Side-chain changes in a minibinder against a bacterial nucleotidyl transferase domain protein

The target is a bacterial protein containing a polymerase nucleotidyl transferase domain, and the sequence shown may be just one domain of it. The binder is a minibinder of 72 residues.

Target sequence: METISAVGSLEDLIDTIRVEKAALADQYAIRSLGVFGSFVRGEAAAESDLDLLVEFSTPPTLFEFVRLQNELSDRLGLKVDLVMKSALKPTIGKQILEEVILI

Starting binder sequence: SPEKPHSDLTPAEQAKAREYGKELDEAAAERGLSDEKPLAFAKAFYRLVVRDGEIGKIDAVYEEVKRRIQQQ

Structure prediction before any mutation:
């Protein structure tokens, strides 16, 4: 029951993120964007951050990274926690890469 | 929410904020700061300039954030 509801809601969320990725990809040199964490596992609460995994074709400055995170949050209406794939640590990174759904 | 959308900045203002952001990254690197501190400074600069409407004082905001980095 919760899994079916979460999948329907997750599919709508992914579609929305896909639109925003397309709008922002050239400006921020986004190579890939994926969803992971509580939203993917069906464990999201009202206050849950939306965890997004990003890969860039050109490394951003930290200002640009923060700007992208805030623009995604504004556009999606959720607090986005943006994580660079290049910054993943081996232990946590393995778990993230196994569950991530690429947009 | 009370904060203005990011798109309120003109292209010229965005370019200036981006260039100052780059200079702050360089200042943090020159001080040998670790990953979390440079990001925290970038977040502070972004919030003051973009969210809090201090774009008209961007030079002063830049100098203050740079001073804090140099005091690390």
């Amino acid at each position: 029951m919760e899994t079916i509801s979460a999948v329907g809601s997750l599919e709508d969320l992914i579609d929305t993120i896909r639109v925003e990725k397309a709008a922002l990809a050239d400006q921020y040199a986004i190579r890939s964007l994926g969803v992971f964490g509580s939203f993917v596992r069906g464990e999201a609460a009202a206050e849950s951050d939306l965890d997004l995994l990003v890969e860039f074709s050109t490394p951003p400055t930290l200002f640009e990274f923060v700007r992208l995170q805030n623009e995604l949050s504004d556009r999606l209406g959720l607090k986005v926690d943006l994580v660079m794939k290049s910054a993943l640590k081996p232990t946590i990174g393995k778990q993230i890469l196994e569950e991530v759904i690429l947009i | 929410s009370p904060e203005k959308p990011h798109s309120d900045l003109t292209p010229a203002e965005q370019a200036k904020a981006r260039e100052y952001g780059k200079e702050l990254d360089e200042a943090a690197a020159e001080r040998g700061l670790s990953d979390e501190k440079p990001l925290a400074f970038a977040k502070a600069f972004y919030r003051l300039v973009v969210r809090d409407g201090e774009i008209g004082k961007i030079d002063a905001v830049y100098e203050e954030v740079k001073r804090r980095i140099q005091q690390q």

The site on the target is mostly helical. It combines the hydrophobic Leu62, Phe63, Phe65 and Val66 with the polar or charged Glu64, Arg67, Gln69, Asn70, Glu71 and Asp74. Met84 on a strand, Ala87 in a helix, and the loop residues Thr61 and Lys89 complete it. The binder faces this surface with two helices and a loop.

Each candidate is made from the best design so far, called the incumbent, and replaces it only by scoring above it. All structures and outcomes here are computed predictions, with no laboratory measurement behind them.

Candidate 1. F45I puts isoleucine in place of Phe45, whose ring in the binder's second helix rests against target Phe63. Predicted affinity is lower, and the starting design remains the incumbent. The candidate cannot be placed reliably on the target, so its contacts are unknown. A shorter, branched side chain may be a poor substitute where two aromatic rings meet.

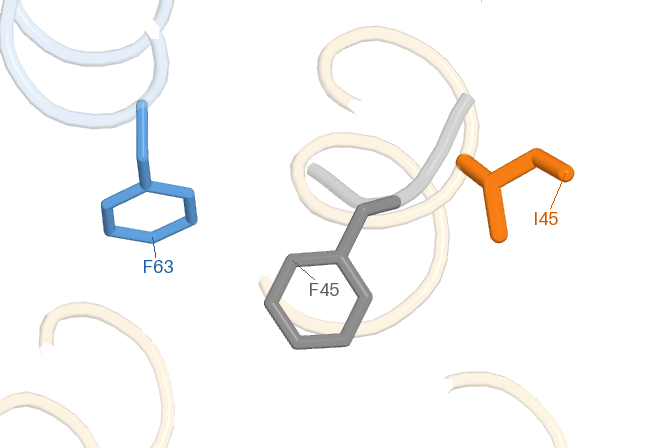
F45I laid onto the earlier design's pose, with the old side chain in gray, the new one in orange and target Phe63 in blue. In every panel, a dashed line is a polar contact in that particular model; the text goes by what most predictions agree on, which may be fewer bonds.

Candidate 2. Binder Arg51, also in the second helix, forms a salt bridge with target Asp74, and R51M swaps it for uncharged methionine. This candidate scores below the incumbent. Its binding geometry is uncertain, but methionine keeps much of arginine's length, which suggests that the charged, hydrogen-bonding tip is what matters.

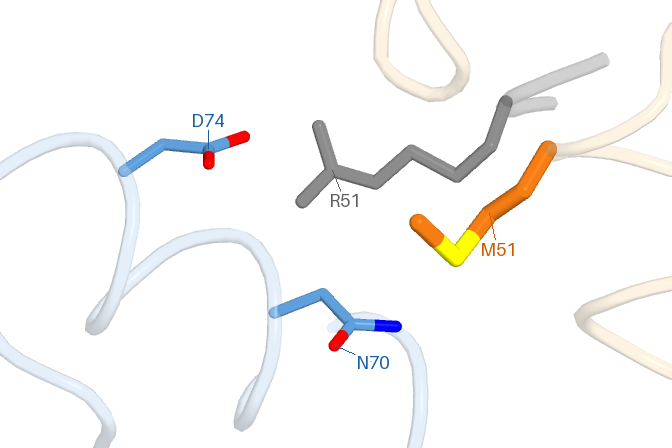
R51M with target Asn70 and Asp74.

Candidate 3. D35Y introduces tyrosine in the binder's second helix, where Asp35 has no steady contact with the target. The modelled interaction gets stronger, and D35Y is carried forward. Tyr35 lies against target Met84 and Ala87. The ring probably helps by covering nonpolar surface that a short, charged aspartate leaves unused.

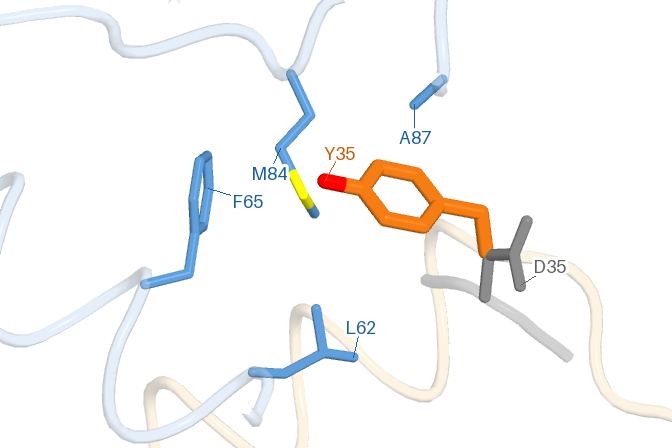
D35Y with target Leu62, Phe65, Met84 and Ala87.

Candidate 4. Y46F removes the hydroxyl from binder Tyr46, a second-helix residue nestled among target Phe63, Val66, Arg67 and Asn70. Predicted affinity is much lower, and no dependable bound arrangement emerges. The hydroxyl may suit the polar rim of this patch, but it has no identified hydrogen bond to the target, so the contacts do not explain the size of the loss.

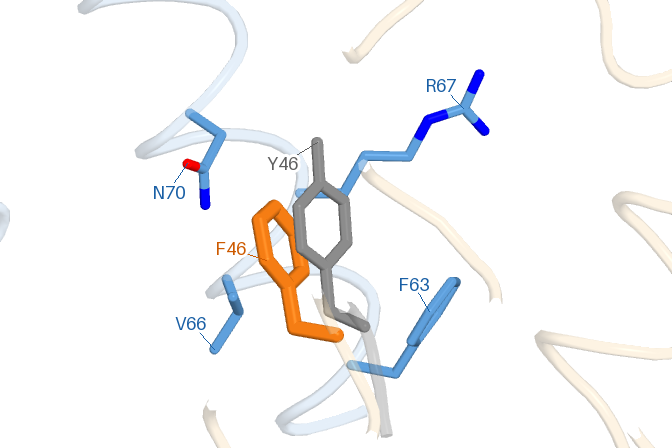
Y46F laid onto the earlier design's pose, with target Phe63, Val66, Arg67 and Asn70.

Candidate 5. In the incumbent, Leu39 of the second helix touches target Phe65. L39A trims it to a methyl group. The candidate scores far below the incumbent, and its position on the target is unresolved. Alanine suits a helix well, so the likelier cause is lost hydrophobic packing.

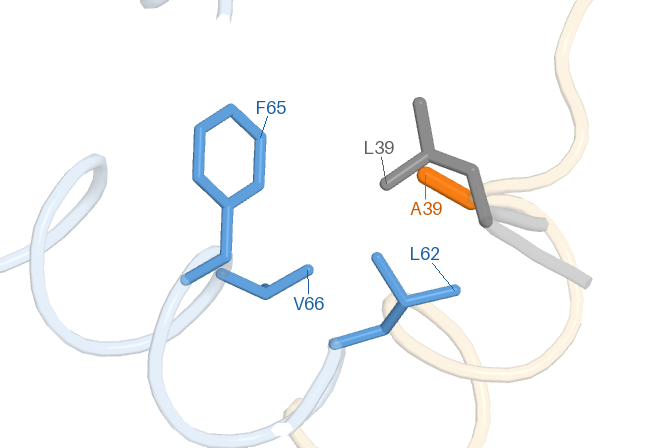
L39A superimposed on the earlier design's pose, with target Leu62, Phe65 and Val66.

Candidate 6. A17I enlarges Ala17, which contacts target Phe63 from the binder's first helix. The modelled interaction gets much weaker, leaving no trustworthy picture of the new contacts. If alanine already fills the space beside the target's ring, a branched isoleucine would crowd it, however well their chemistry matches.

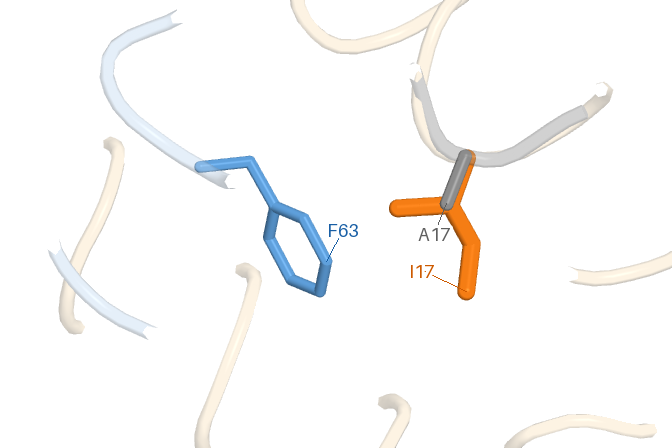
A17I beside target Phe63.

Candidate 7. Binder Asp25, in the first helix, touches target Leu62 and forms a hydrogen bond with its backbone. D25W replaces it with tryptophan. Predicted affinity is far lower, and the binding mode is uncertain. A carboxylate can accept a hydrogen bond from an exposed backbone amide as tryptophan cannot, so the mutation probably removes a polar anchor.

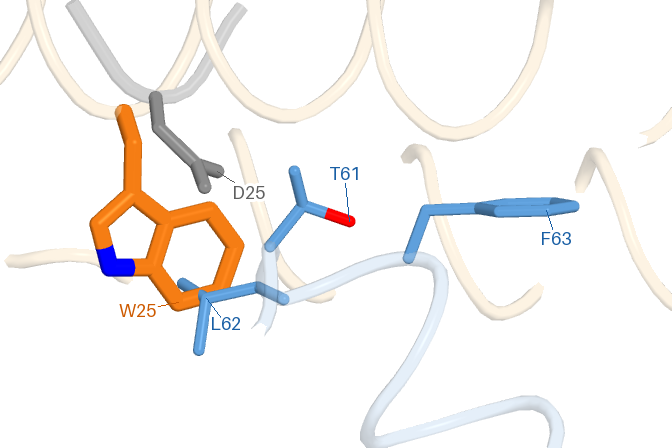
D25W laid onto the earlier design's pose, with target Thr61, Leu62 and Phe63.

Candidate 8. Y46L exchanges binder Tyr46 for leucine amid target Phe63, Val66, Arg67 and Asn70. It scores far below the incumbent and yields no reliable complex. Taken with Y46F, this suggests that hydrophobic character alone is insufficient, and that the position needs tyrosine's full reach and polar tip.

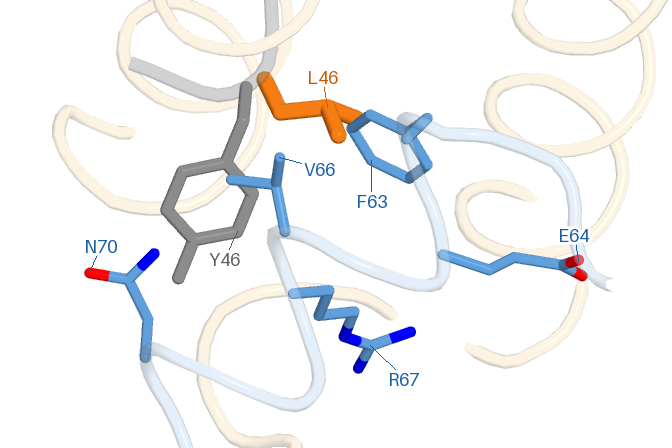
Y46L superimposed on the earlier design's pose, with target Phe63, Glu64, Val66, Arg67 and Asn70.

Candidate 9. E36M substitutes methionine for Glu36, a residue in the binder's second helix with no consistent target contact in the incumbent. The modelled interaction becomes much weaker, and the candidate's placement is unclear. The incumbent's contacts do not account for this. One possibility is that glutamate is attracted to nearby target Lys89 even without a steady pairing.

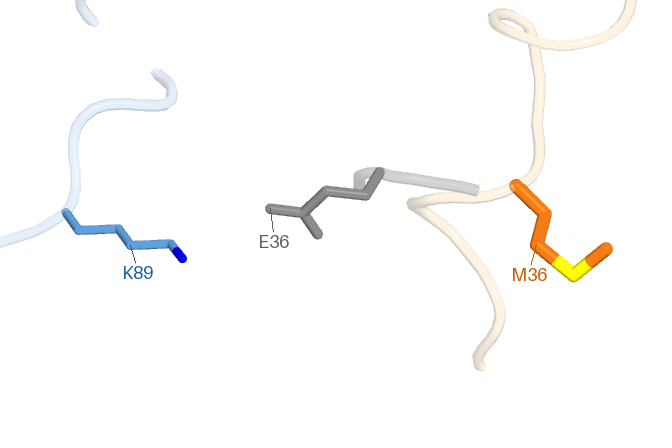
E36M laid onto the earlier design's pose, with target Lys89.

Candidate 10. Arg18, in the binder's first helix, lies against target Glu64 and forms a salt bridge with it. R18D shortens the side chain and reverses its charge. Predicted affinity is much higher, and R18D joins D35Y in the incumbent. Asp18 now pairs with target Arg67, although it sits close to the like charge of Glu64. Elsewhere, binder Lys22 picks up a contact with target Thr61, while binder Gln14 loses its hydrogen bond to Arg67. The target offers both charges here, and Arg67 appears to be the more useful partner.

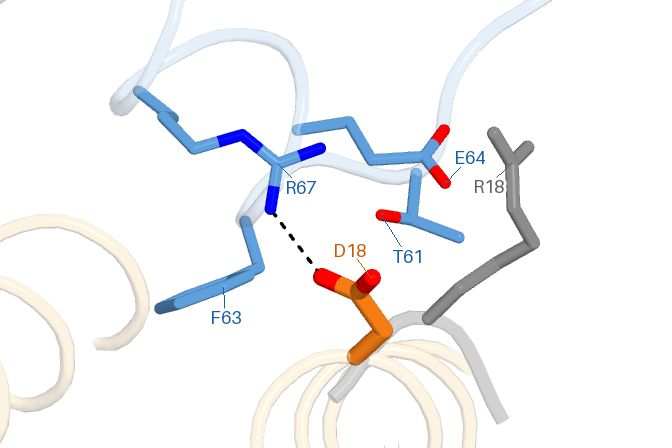
R18D with target Thr61, Phe63, Glu64 and Arg67.

Candidate 11. L39D places aspartate where binder Leu39 meets target Phe65. The result scores far below the incumbent, with no well-defined bound position. Burying a carboxylate against a phenyl ring would cost it favorable contact with water. Both this mutation and L39A point to a need for nonpolar bulk at this position.

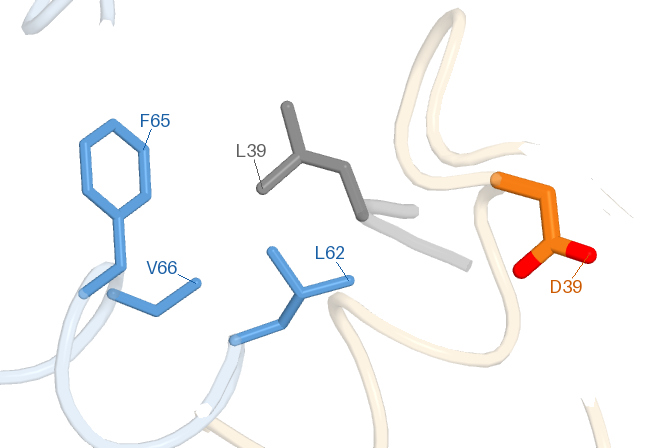
L39D superimposed on the earlier design's pose, with target Leu62, Phe65 and Val66.

Candidate 12. Binder Ala42 sits against target Leu62 from the second helix, and A42I makes it larger. The modelled interaction gets much weaker. Ile42 reaches both Leu62 and Phe63 of the target, but the binder's first helix gives up contacts: Gln14 with target Arg67, and Ala17 with Phe63. Binder Asp18 also leaves the vicinity of target Glu64. The added bulk seems to wedge that helix away, so a local gain in contact comes at a wider cost.

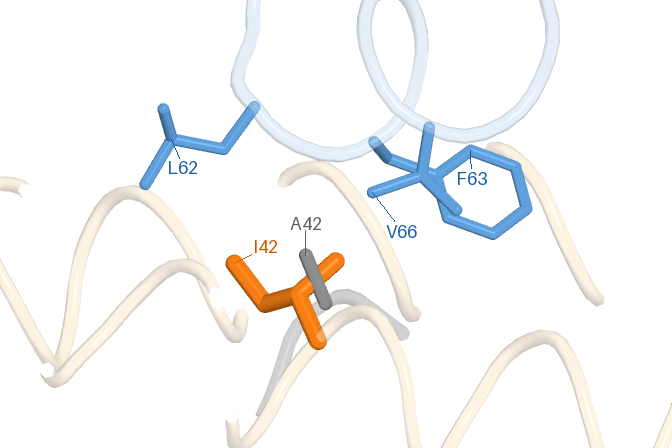
A42I with target Leu62, Phe63 and Val66.

Candidate 13. H6W puts tryptophan in the binder's loop near the N terminus. His6 touches target Glu71 in the starting design but has no steady target contact in the incumbent. The candidate scores far above the incumbent and takes its place, adding H6W to R18D and D35Y. Trp6 settles against target Phe63 and Arg67, while binder Gln14 loses its contact with Arg67. A broad indole suits both an aromatic neighbor and the flat end of arginine, which plausibly explains the gain.

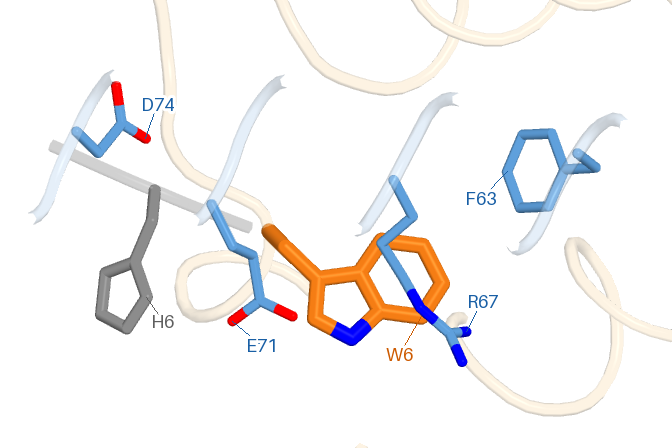
H6W with target Phe63, Arg67, Glu71 and Asp74.

Candidate 14. F45V reduces binder Phe45, still in contact with target Phe63, to valine. Predicted affinity is much lower. Val45 makes no lasting contact with the target, and binder Arg51 loses its hydrogen bond to the backbone of target Asn70. As with F45I, a small branched side chain seems unable to fill the ring's place.

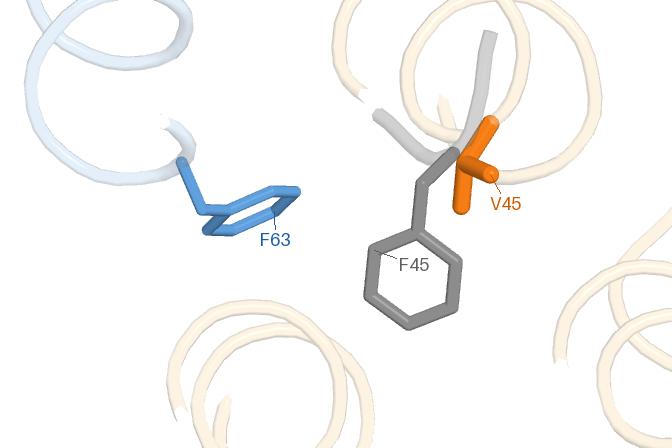
F45V beside target Phe63.

Candidate 15. Binder Tyr35 now touches target Leu62 as well as Met84 and Ala87, and Y35I replaces it with isoleucine. The modelled interaction gets weaker, so tyrosine stays. Ile35 keeps only the Leu62 contact, and the hydrogen bond from binder Arg51 to the backbone of target Asn70 disappears. Tyrosine's advantage probably lies in spanning the distance to Met84 and Ala87.

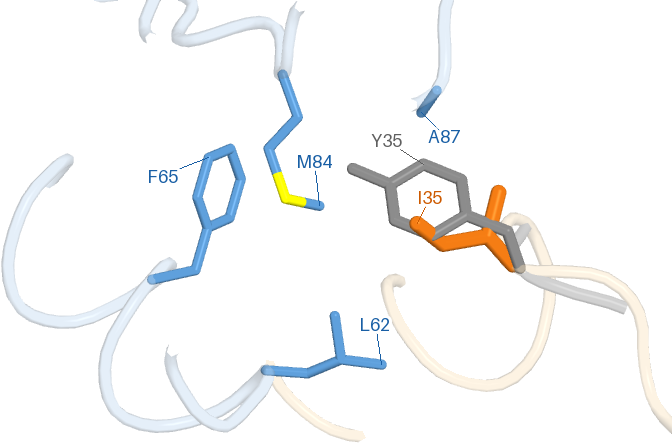
Y35I with target Leu62, Phe65, Met84 and Ala87.

Candidate 16. F45W offers a larger aromatic ring where binder Phe45 meets target Phe63. This scores below the incumbent. Trp45 retains that contact and binder Trp6 gains one with target Glu71. However, binder Ala17 parts from target Phe63, binder Asp25 from target Thr61, and binder Asp18 moves away from target Glu64. Tryptophan may be large enough to displace the first helix, leaving phenylalanine the best fit among the residues tried.

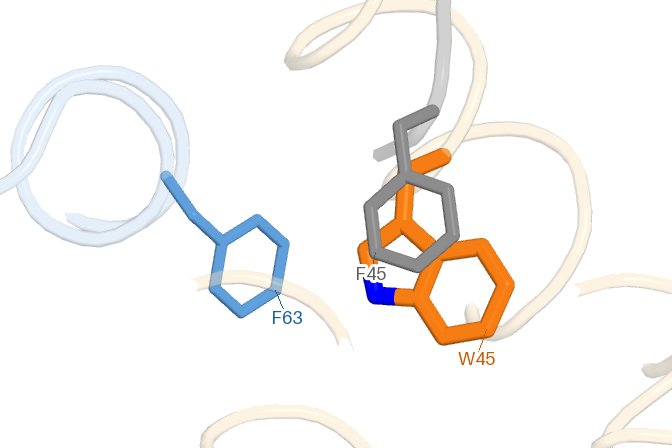
F45W beside target Phe63.

Candidate 17. D25L gives the binder a nonpolar side chain similar in shape to Asp25, which touches target Thr61 and Leu62 and hydrogen-bonds to the Leu62 backbone. Predicted affinity is far lower. Leu25 contacts target Thr61, Leu62 and Phe63 but cannot form the hydrogen bond. Binder Ala17 and Ala42 lose their contacts with Phe63 and Leu62, respectively, while binder Asp18 shifts from target Glu64 and binder Trp6 reaches target Glu71. Together with D25W, this suggests that extra nonpolar contact cannot replace the backbone bond.

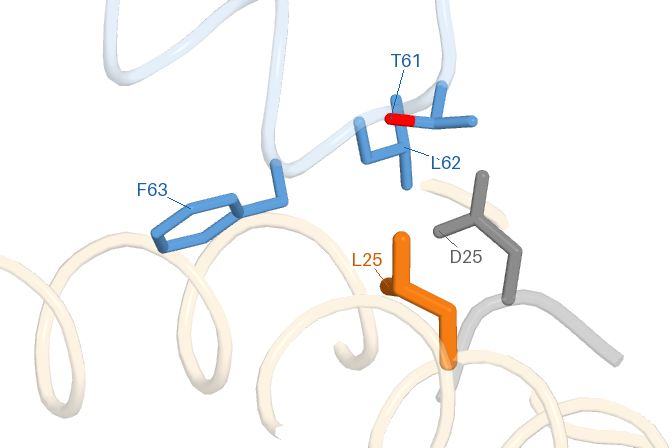
D25L with target Thr61, Leu62 and Phe63.

Candidate 18. Binder Arg51 lies along target Asn70, hydrogen-bonds to its side chain and backbone, and pairs with target Asp74. R51D changes it to aspartate. The modelled interaction is weaker. Asp51 only grazes Asn70, and the hydrogen bonds and salt bridge are gone. Like methionine before it, aspartate lacks the positive, hydrogen-donating group that this edge of the site appears to favor.

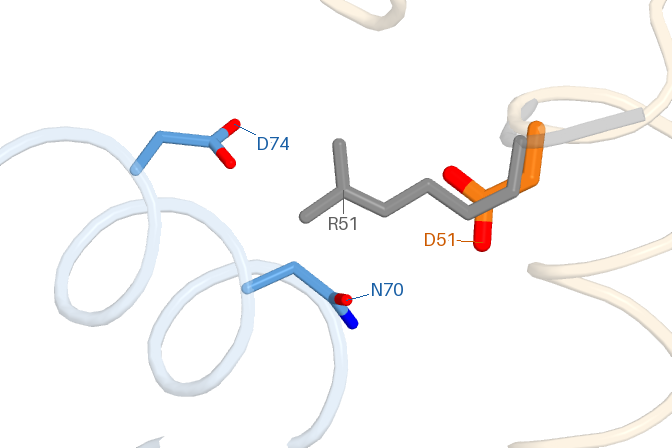
R51D with target Asn70 and Asp74.

Candidate 19. D18E adds one methylene to binder Asp18, which pairs with target Arg67 and lies near target Glu64. Predicted affinity is essentially unchanged, and the incumbent keeps aspartate. Glu18 preserves the salt bridge, escapes the close approach to Glu64 and touches target Phe63, while binder Arg51 loses its hydrogen bond to the backbone of target Asn70. Negative charge seems to count for more here than exact length.

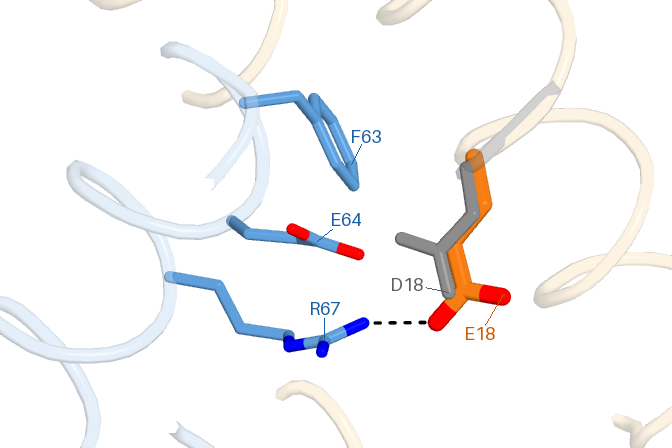
D18E with target Phe63, Glu64 and Arg67.

The best design overall is candidate 13, which carries H6W, R18D and D35Y. Its predicted affinity is much higher than that of the starting design, and its interface is modelled with confidence.

Final binder sequence: SPEKPWSDLTPAEQAKADEYGKELDEAAAERGLSYEKPLAFAKAFYRLVVRDGEIGKIDAVYEEVKRRIQQQ

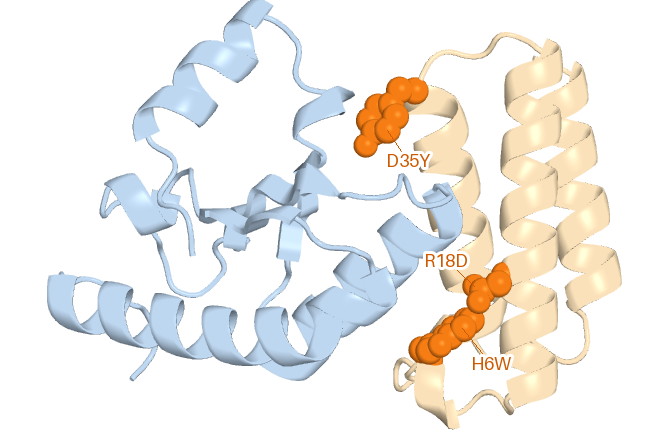
The whole final complex, with the target in pale blue, the binder in pale orange and the side chains changed by H6W, R18D and D35Y as orange spheres.

The predictions favor a binder that surrounds target Phe63 with closely fitted aromatic side chains: tryptophan at binder position 6, phenylalanine at 45 and tyrosine at 46. Binder Leu39 supplies nonpolar bulk against target Phe65, and binder Tyr35 extends the interface from target Leu62 to Met84 and Ala87. Binder positions 17 and 42 do better with small alanine than with isoleucine, apparently because the helices need to sit close to the target.

Around this core, the predictions favor specific polar partners: binder Asp25 for the backbone of target Leu62, either acidic residue at binder position 18 for target Arg67, and binder Arg51 for target Asn70 and Asp74. They also favor keeping binder Glu36, which forms a salt bridge with target Lys89 in the final model.

The binder changes they disfavor are adding bulk at 17 or 42, resizing Phe45, shortening Tyr35, removing the hydroxyl of Tyr46, and making position 39 small or acidic. They likewise weigh against a negative charge at 51 and against nonpolar replacements for Asp25, Glu36 or Arg51.